# Editing a minibinder against PhoB

A lone tryptophan, set in a loop, marked one end of the binding site on PhoB, the phosphate regulon transcriptional regulatory protein of Pseudomonadota. Its partner was a 72-residue minibinder. All structures and binding effects described here were computed, and none was measured.

Target sequence: MDTHVLVVEDQQDIANLIRINLEMIGKKVTCCHNAKDAFQQLRDNVFQLILLDLNLPDMDGLDICKKIRINDAIVPIMILTARTEELDRVQGLEAGADDYLAKPFSVLELQARVKALLRRSNVQATNNIEPEQIRIADLIIDQATHSVYRNKKLITLTSTEFSLLAFLAKSPGRVYSREQLLAEVWDYHNDCYEHTVNSHMNRLRNKIEPNPAKPTYIKTVWGVGYKLEVNDVT

Starting binder: MLSFEEIKNILNKKPASEFTVEELKEFKRDLEKILPDLEPDEVVEANDIYYSPDNVEDLIKILGRIIKRREQ

A model of the two together, with the target as the first chain:
């Protein structure tokens, strides 16, 4: 399967830099410089990753992210941002992005984060080491199809939300720190990104919990981290 | 005093750089009044999304770091 990346960036020199460095790692890249052309490309083609600049001439990048999520709840989206404040990054994550990359960025960081996002979306990497389905009470997590069901009803998760849930489900009841989750799910070893975990955990709760006001699957262990509650099937 | 939902709505309207330090301090103070009143399993709601106390605390910490950087 060819890996095709859409880059939405109005500055052509930055878009070309991104394209060249992703092509060096074997990815096919299409560049757009405004929202109108990006939506046309999304209509006409299937992409495995979207790199989305927040500052576009015709539309706020956060609104673009939200619109993409209306039509594709799964595709990895990485926000490119010159906005240096942590608050702006959290808003991007809450709009449905999987990750963000601050400008200016290094080539190595760009390539590493793109590889991590694409790795998390690869549903055919499972071998005989892990079960294809994990059952936690009313939840069925199907790693082969990248699907989650509660009481036979499909719950659509982004690739990163799925990876986070699947990771927790491998050891139900085990508490993981935000640093551990960042390292294991995002391949980060930098604790300046802990709000990425909190934002995704919040999104996940709001999607999988029968009543998000009273969570029963994903529990915060105050001062420590998060766990997937151990539910006896009996 | 602003509610959690009012603060979220205001913060979502523009980039963080467009808020003054005094505005950010006011948001942080109002959140700091909300957080102690939450039991660990309680939530606050903004626009049909539920947020736990750790989400409120995260926002307080983010605002605090922005304020500190701008005053130094």
């Amino acid at each position: 399967m060819d890996t095709h990346v859409l880059v939405v960036e109005d500055q052509q020199d930055i878009a070309n830099l991104i394209r060249i460095n992703l092509e060096m790692i074997g990815k096919k890249v299409t560049c757009c410089h405004n929202a109108k052309d990006a939506f046309q490309q999304l209509r006409d083609n299937v992409f495995q990753l979207i790199l989305l600049d927040l500052n576009l001439p015709d539309m706020d990048g956060l609104d673009i992210c939200k619109k993409i999520r209306i039509n594709d709840a799964i595709v990895p989206i990485m926000i490119l941002t010159a906005r240096t404040e942590e608050l702006d990054r959290v808003q991007g994550l809450e709009a449905g992005a999987d990750d963000y990359l601050a400008k200016p960025f290094s080539v190595l960081e760009l390539q590493a984060r793109v590889k991590a996002l694409l790795r998390r979306s690869n549903v055919q990497a499972t071998n005989n080491i892990e079960p294809e389905q994990i059952r936690i009470a009313d939840l069925i997590i199907d790693q082969a199809t990248h699907s989650v069901y509660r009481n036979k009803k499909l719950i659509t998760l982004t690739s990163t939300e799925f990876s986070l849930l699947a990771f927790l489900a491998k050891s139900p009841g085990r508490v993981y720190s935000r640093e551990q989750l960042l390292a294991e799910v995002w391949d980060y070893h930098n604790d300046c990104y802990e709000h990425t975990v909190n934002s995704h955990m919040n999104r996940l709760r709001n999607k999988i919990e029968p009543n998000p006001a009273k969570p029963t699957y994903i529990k915060t262990v105050w001062g420590v981290g998060y766990k997937l509650e151990v539910n006896d099937v009996t | 005093m602003l509610s959690f939902e009012e603060i979220k709505n205001i913060l979502n309207k523009k980039p963080a750089s467009e808020f003054t330090v005094e505005e950010l301090k006011e948001f942080k103070r109002d959140l700091e009044k909300i957080l102690p009143d939450l039991e660990p399993d309680e939530v606050v709601e903004a626009n049909d999304i539920y947020y736990s106390p750790d989400n409120v605390e995260d926002l307080i910490k983010i605002l605090g770091r922005i304020i500190k950087r701008r005053e130094q």

At the start, the binder's first helix touched the target's L87, Q91 and E94. Its second strand lay against the target's N202, N206, P212 and A213, and arginines on its third helix paired with the target's E85 and E86.

## S to Y at position 52 and D to E at position 54

These edits together were predicted to help binding. In a binder loop, serine had only grazed the target's R205, whereas Y52 packed against N202, R205 and P215 and hydrogen-bonded to the P212 backbone.

In the third helix, the longer acid traded a salt bridge with the target's R178 for one with R205. It kept the hydrogen bond to Y226, added one to T220 and touched the tryptophan, W222. Both edits were carried forward, their separate shares unknown.

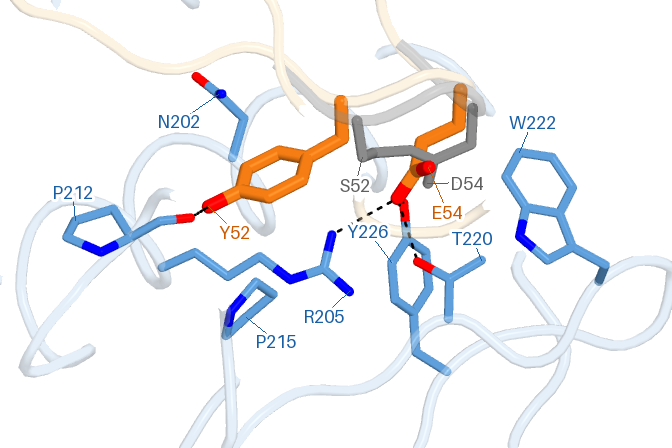
S to Y at position 52 and D to E at position 54, with old side chains gray, new ones orange and target residues, including R205, P212 and Y226, blue. Throughout, dashed lines are the polar contacts of just the one model drawn; a bond that most other predictions lack is treated as absent in the text.

## E to Y at position 54

For this candidate, modelled binding deteriorated relative to the best design so far. Tyrosine still hydrogen-bonded to the target's R205, but lost the salt bridge and the hydrogen bonds to T220 and Y226. A neutral ring was probably a poor substitute for a carboxylate among these donors.

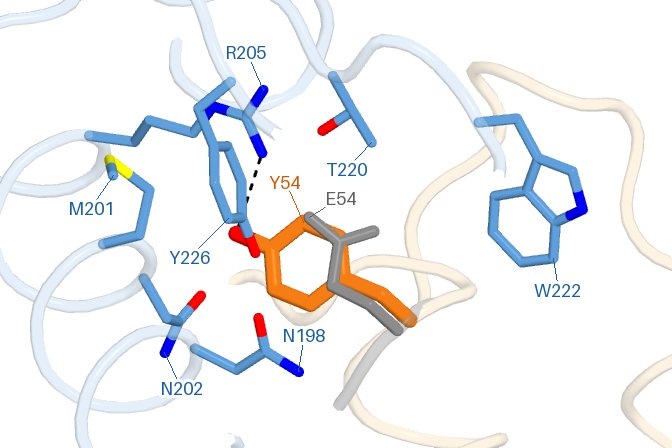
E to Y at position 54, near the target's R205, T220 and Y226.

## V to E at position 43

With this edit, the best design so far was expected to remain the better binder. Either side chain in this loop rested on the target's A213, while the binder's Y52 lost contact with N202. Glutamate gained no charged partner, which may have made it costly beside a methyl group.

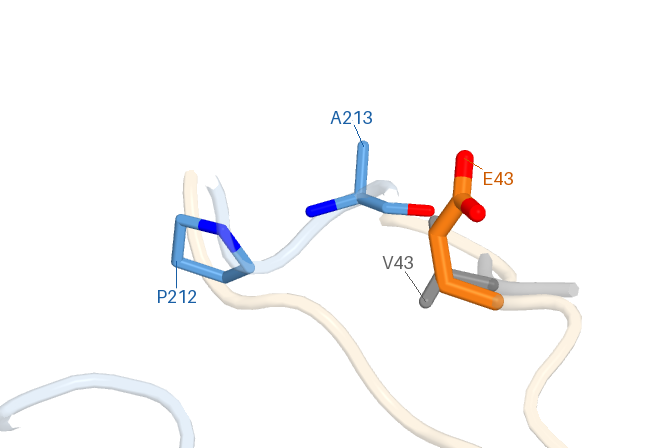
V to E at position 43, beside the target's P212 and A213.

## Y to M at position 50 and E to T at position 54

The predicted effect of this pair was weaker binding. In the second strand, methionine preserved packing on the target's P212 and A213, though the backbone hydrogen bond to N202 disappeared. Threonine touched only N198, giving up the glutamate's salt bridge and hydrogen bonds. That seemed the larger loss, although neither edit was tested alone.

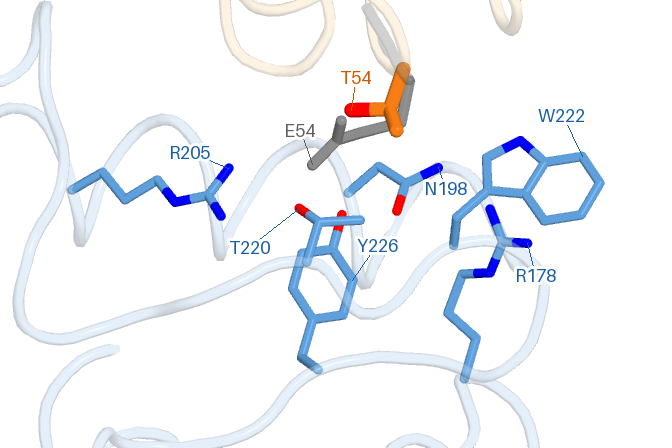
E to T at position 54, with the target's N198, R205, T220 and Y226.

## Y to L at position 51

This edit sharply decreased the binder's computed affinity. The tyrosine, in the second strand, had only brushed the target's E94 and N202, and leucine brushed N202 alone. However, the binder's Y50 lost its backbone bond to N202, and its E54 lost packing on N198 and Y226. The ring may have held its neighbours in place.

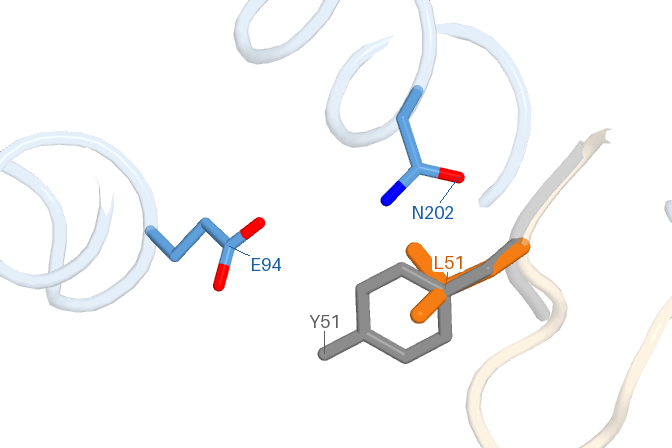
Y to L at position 51, near the target's E94 and N202.

## N to Y at position 12

What this edit produced in the model was tighter binding. Asparagine, in the first helix, had hydrogen-bonded to the target's Q91. Tyrosine instead reached another target patch, packing on L62 and K66 and hydrogen-bonding to D63. A ring with a polar tip plausibly suited that mix of hydrocarbon and charge. The edit was retained.

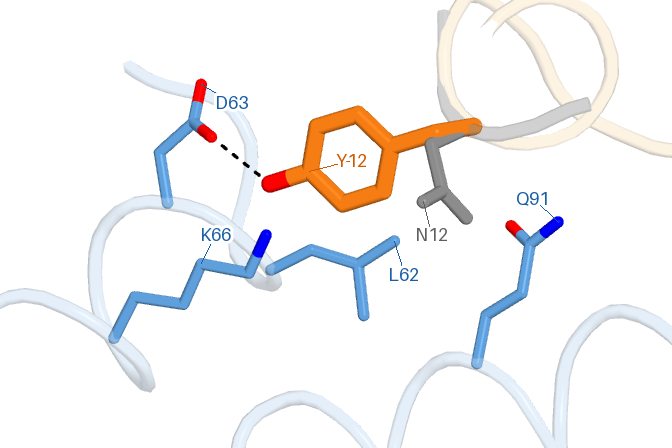
N to Y at position 12, among the target's L62, D63, K66 and Q91.

## D to E at position 41 and Y to F at position 50

These edits left predicted binding about the same. The loop aspartate had scarcely touched the target's A213, whereas glutamate formed salt bridges with R205 and K219 and a hydrogen bond to the T220 backbone. Phenylalanine reproduced the tyrosine's contacts. The contacts did not explain why the new bridges brought no net gain, and neither edit was kept.

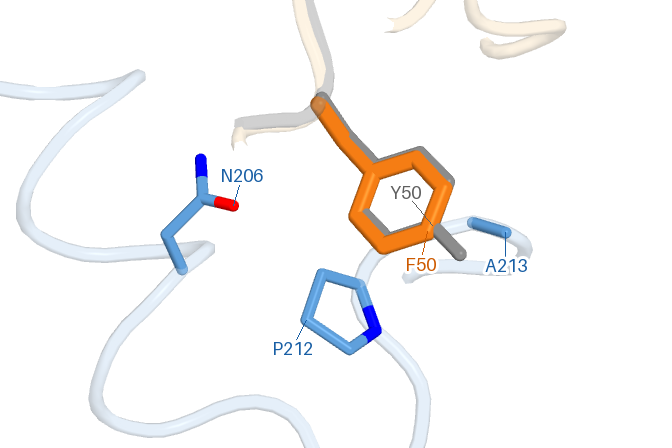
Y to F at position 50, against the target's N206, P212 and A213.

## N to D at position 55

Predicted binding declined for this candidate. Asparagine, in the third helix, had hydrogen-bonded to the backbone of the target's N198. Aspartate bonded to N202 instead, and the binder's E54 lost its packing on N198. The likely cause was that a carboxylate, unlike an amide, cannot donate a hydrogen bond to a backbone carbonyl.

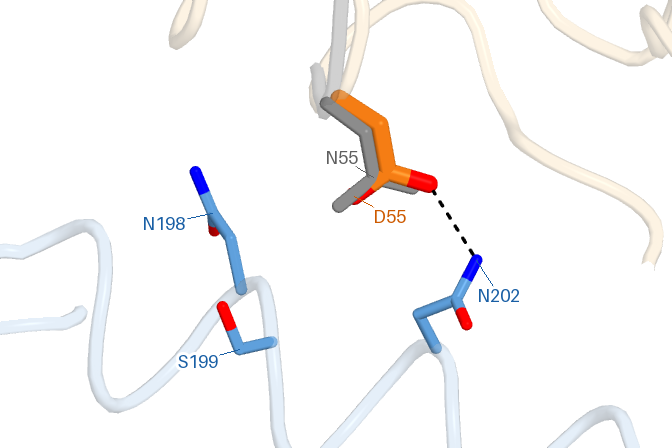
N to D at position 55, beside the target's N198 and N202.

## V to T at position 43

Here the best design so far was outperformed in predicted binding. Threonine, similar in shape to valine, still rested on the target's A213. Nearby, the binder's D41 gained a salt bridge with R205 and packing on P215 and K219, although its Y52 and E54 shed some packing. A small polar side chain may have settled the loop in a way glutamate had not. Threonine was carried forward.

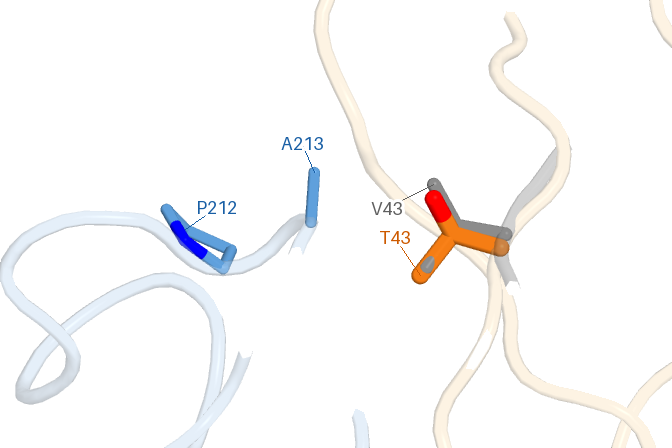
V to T at position 43, beside the target's P212 and A213.

## E to M at position 54 and R to E at position 70

The computed effect of these edits was much weaker binding. Methionine lay against the target's R178 and W222, without the glutamate's polar bonds. In the third helix, arginine had lightly touched the target's E85, and its acidic replacement made no lasting contact. The binder's Y12 also left its patch. Lost bonds and charge repulsion could both have contributed.

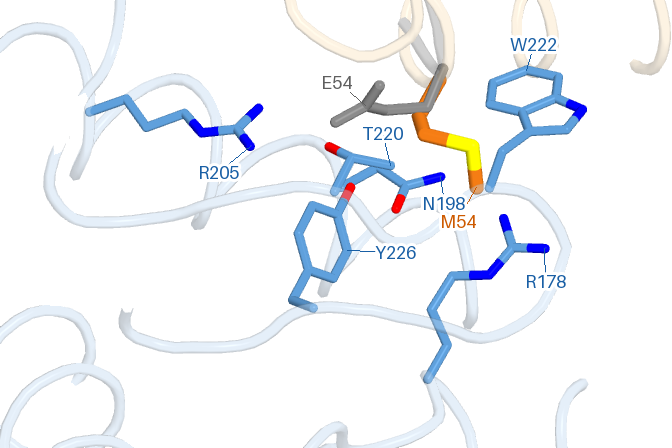
E to M at position 54, with the target's R178, R205 and W222.

## D to E at position 58 and L to M at position 59

This pair of third-helix edits decreased predicted affinity. The longer acid no longer sat close to the target's like-charged E194, and it added a hydrogen bond to the H195 backbone. Methionine lost leucine's faint contact with L87. Farther away, the binder's Y12 lost its bond to the target's D63, and its D41 lost the bridge to R205, perhaps outweighing the local gains.

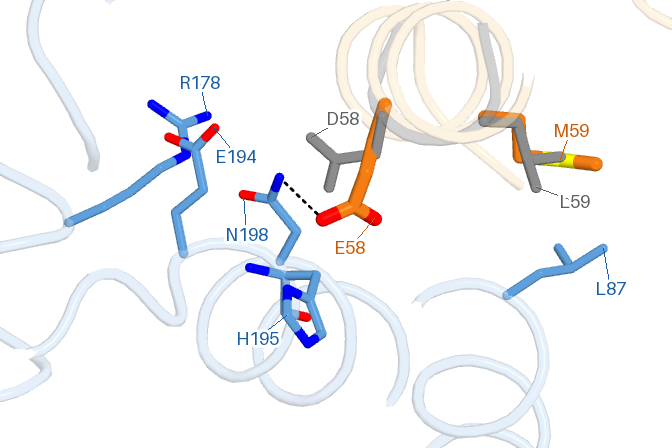
D to E at position 58 and L to M at position 59, near the target's L87, E194 and H195.

## I to K at position 49 and N to D at position 55

What these edits produced was far weaker modelled binding. Aspartate again gave up the bond to the target's N198 backbone, and the binder's Y12 lost its bond to the target's D63. Position 49, in the second strand, barely met the target as either residue. The fall exceeded that with aspartate alone in an earlier design, hinting that lysine added a cost of its own.

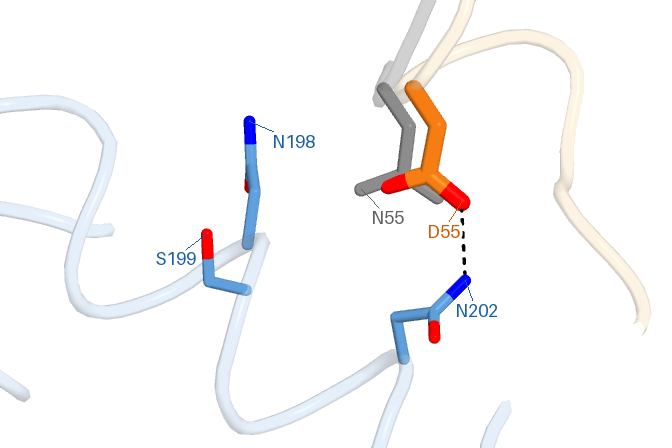
N to D at position 55, with the target's N198, S199 and N202.

## Y to F at position 52

Removing this hydroxyl was predicted to hurt binding. Phenylalanine still packed on the target's R205 and P215 but could not hydrogen-bond to the P212 backbone. The binder's D41 and Y51 also lost contacts. The hydroxyl therefore appeared to help anchor this region.

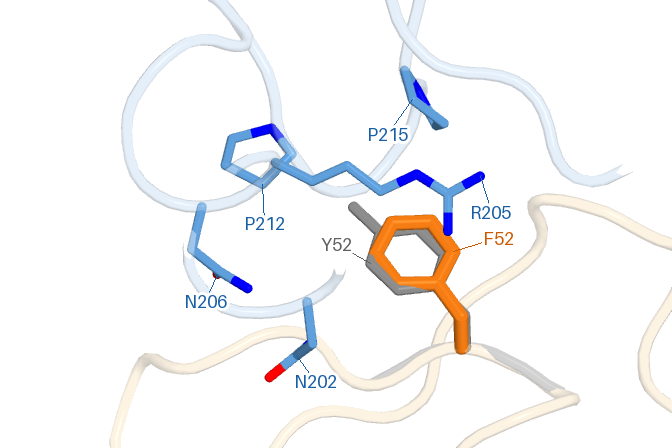
Y to F at position 52, against the target's R205, P212 and P215.

## Y to G at position 52

For this candidate, computed binding deteriorated severely. Glycine lost both the packing and the hydrogen bond, merely skimming the target's N202, and the binder's Y12 moved to the target's Q91 and E94. Comparison with phenylalanine suggested that the ring itself mattered, though glycine may also have loosened the loop.

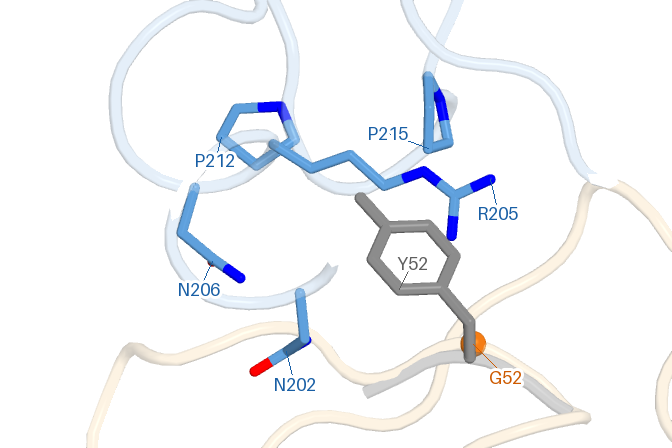
Y to G at position 52, near the target's N202, R205 and P215.

## Y to H at position 50

With histidine here, the best design so far was roughly matched in predicted binding. The backbone bonds to the target's N202 and N206 survived, as did packing on P212 and A213, although the binder's T43 lost touch with A213. Bonds made by the main chain probably explained the tolerance for different rings. Tyrosine stayed.

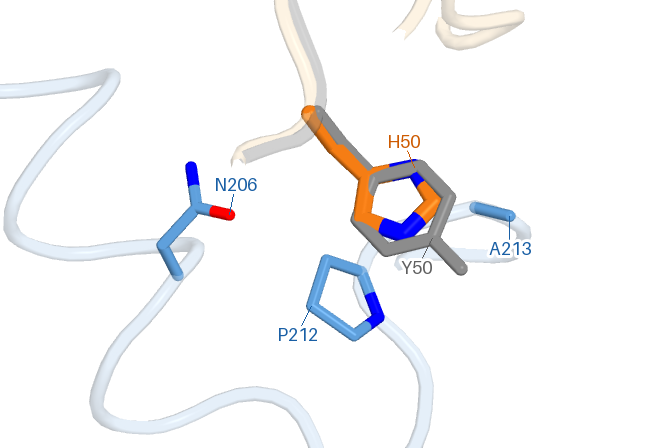
Y to H at position 50, against the target's N206, P212 and A213.

## P to I at position 15 and E to R at position 57

The predicted effect of this pair was far weaker binding. The loop proline had packed on the target's R83, and the third-helix glutamate on W222. The candidate could not be placed on the target with confidence, so its new contacts were unknown. Either the loss of proline's rigidity or the charge reversal might have been responsible.

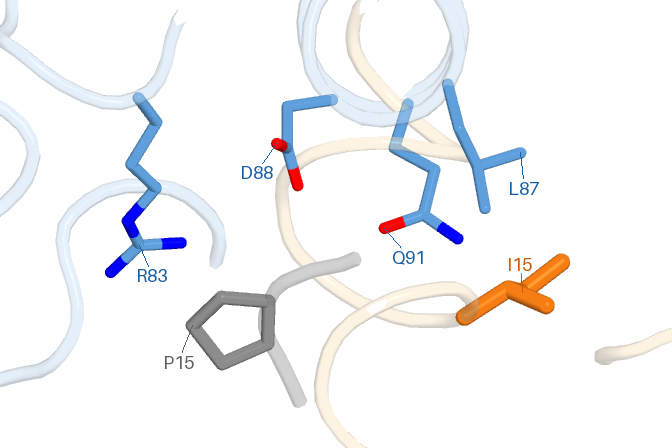
P to I at position 15, with the candidate laid onto the earlier design's pose near the target's R83 and L87.

## Y to R at position 51

This edit greatly decreased expected affinity. Tyrosine had packed on the target's N202, whereas arginine only skirted R205 and P212, and the whole binder shifted. Its K8 lost the salt bridge to the target's E94, and its Y12 left the target's L62 and D63. As with leucine, the result suggested that the tyrosine supported the wider interface.

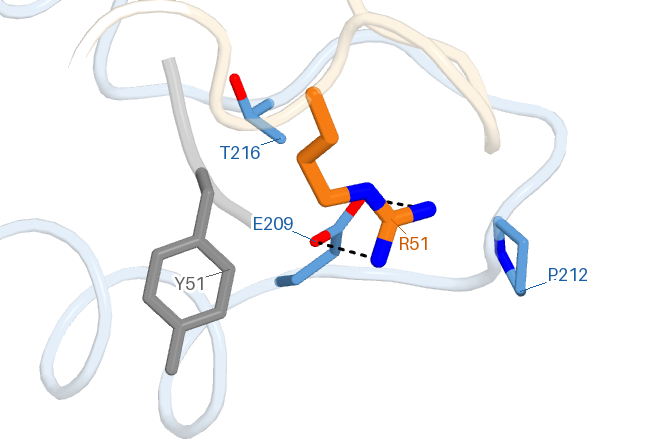
Y to R at position 51, with the old binder laid onto the new pose near the target's E209, P212 and T216.

## What the predictions favored

The best design overall carried N to Y at position 12, V to T at position 43, S to Y at position 52 and D to E at position 54. It was predicted to bind far better than the starting design, with a confidently modelled interface.

Final binder: MLSFEEIKNILYKKPASEFTVEELKEFKRDLEKILPDLEPDETVEANDIYYYPENVEDLIKILGRIIKRREQ

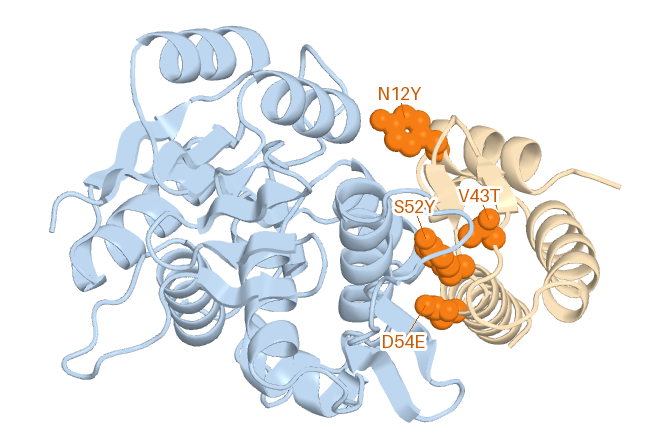
The final complex, with the target pale blue, the binder pale orange and side chains that differ from the start shown as orange spheres.

The predictions favored a central run of binder residues: tyrosine at 51, apparently as a support; tyrosine at 52, with its ring on the target's R205 and P215 and its hydroxyl at P212; glutamate at 54, among the target's R205, T220 and Y226; and asparagine at 55, bonded to the target's N198 backbone. On either flank, they favored tyrosine at 12 for the target's L62, D63 and K66, and a small polar threonine at 43. Position 50 accepted other rings. The binder's K8, R65 and R69 paired with target glutamates in the final model but were never varied.

The models argued against acids at 43 and 55, neutral replacements at 54, leucine or arginine at 51, and removal of the ring or hydroxyl at 52. Edits at 15, 49, 57, 58, 59 and 70 fared poorly only as members of pairs, so their individual effects remained uncertain.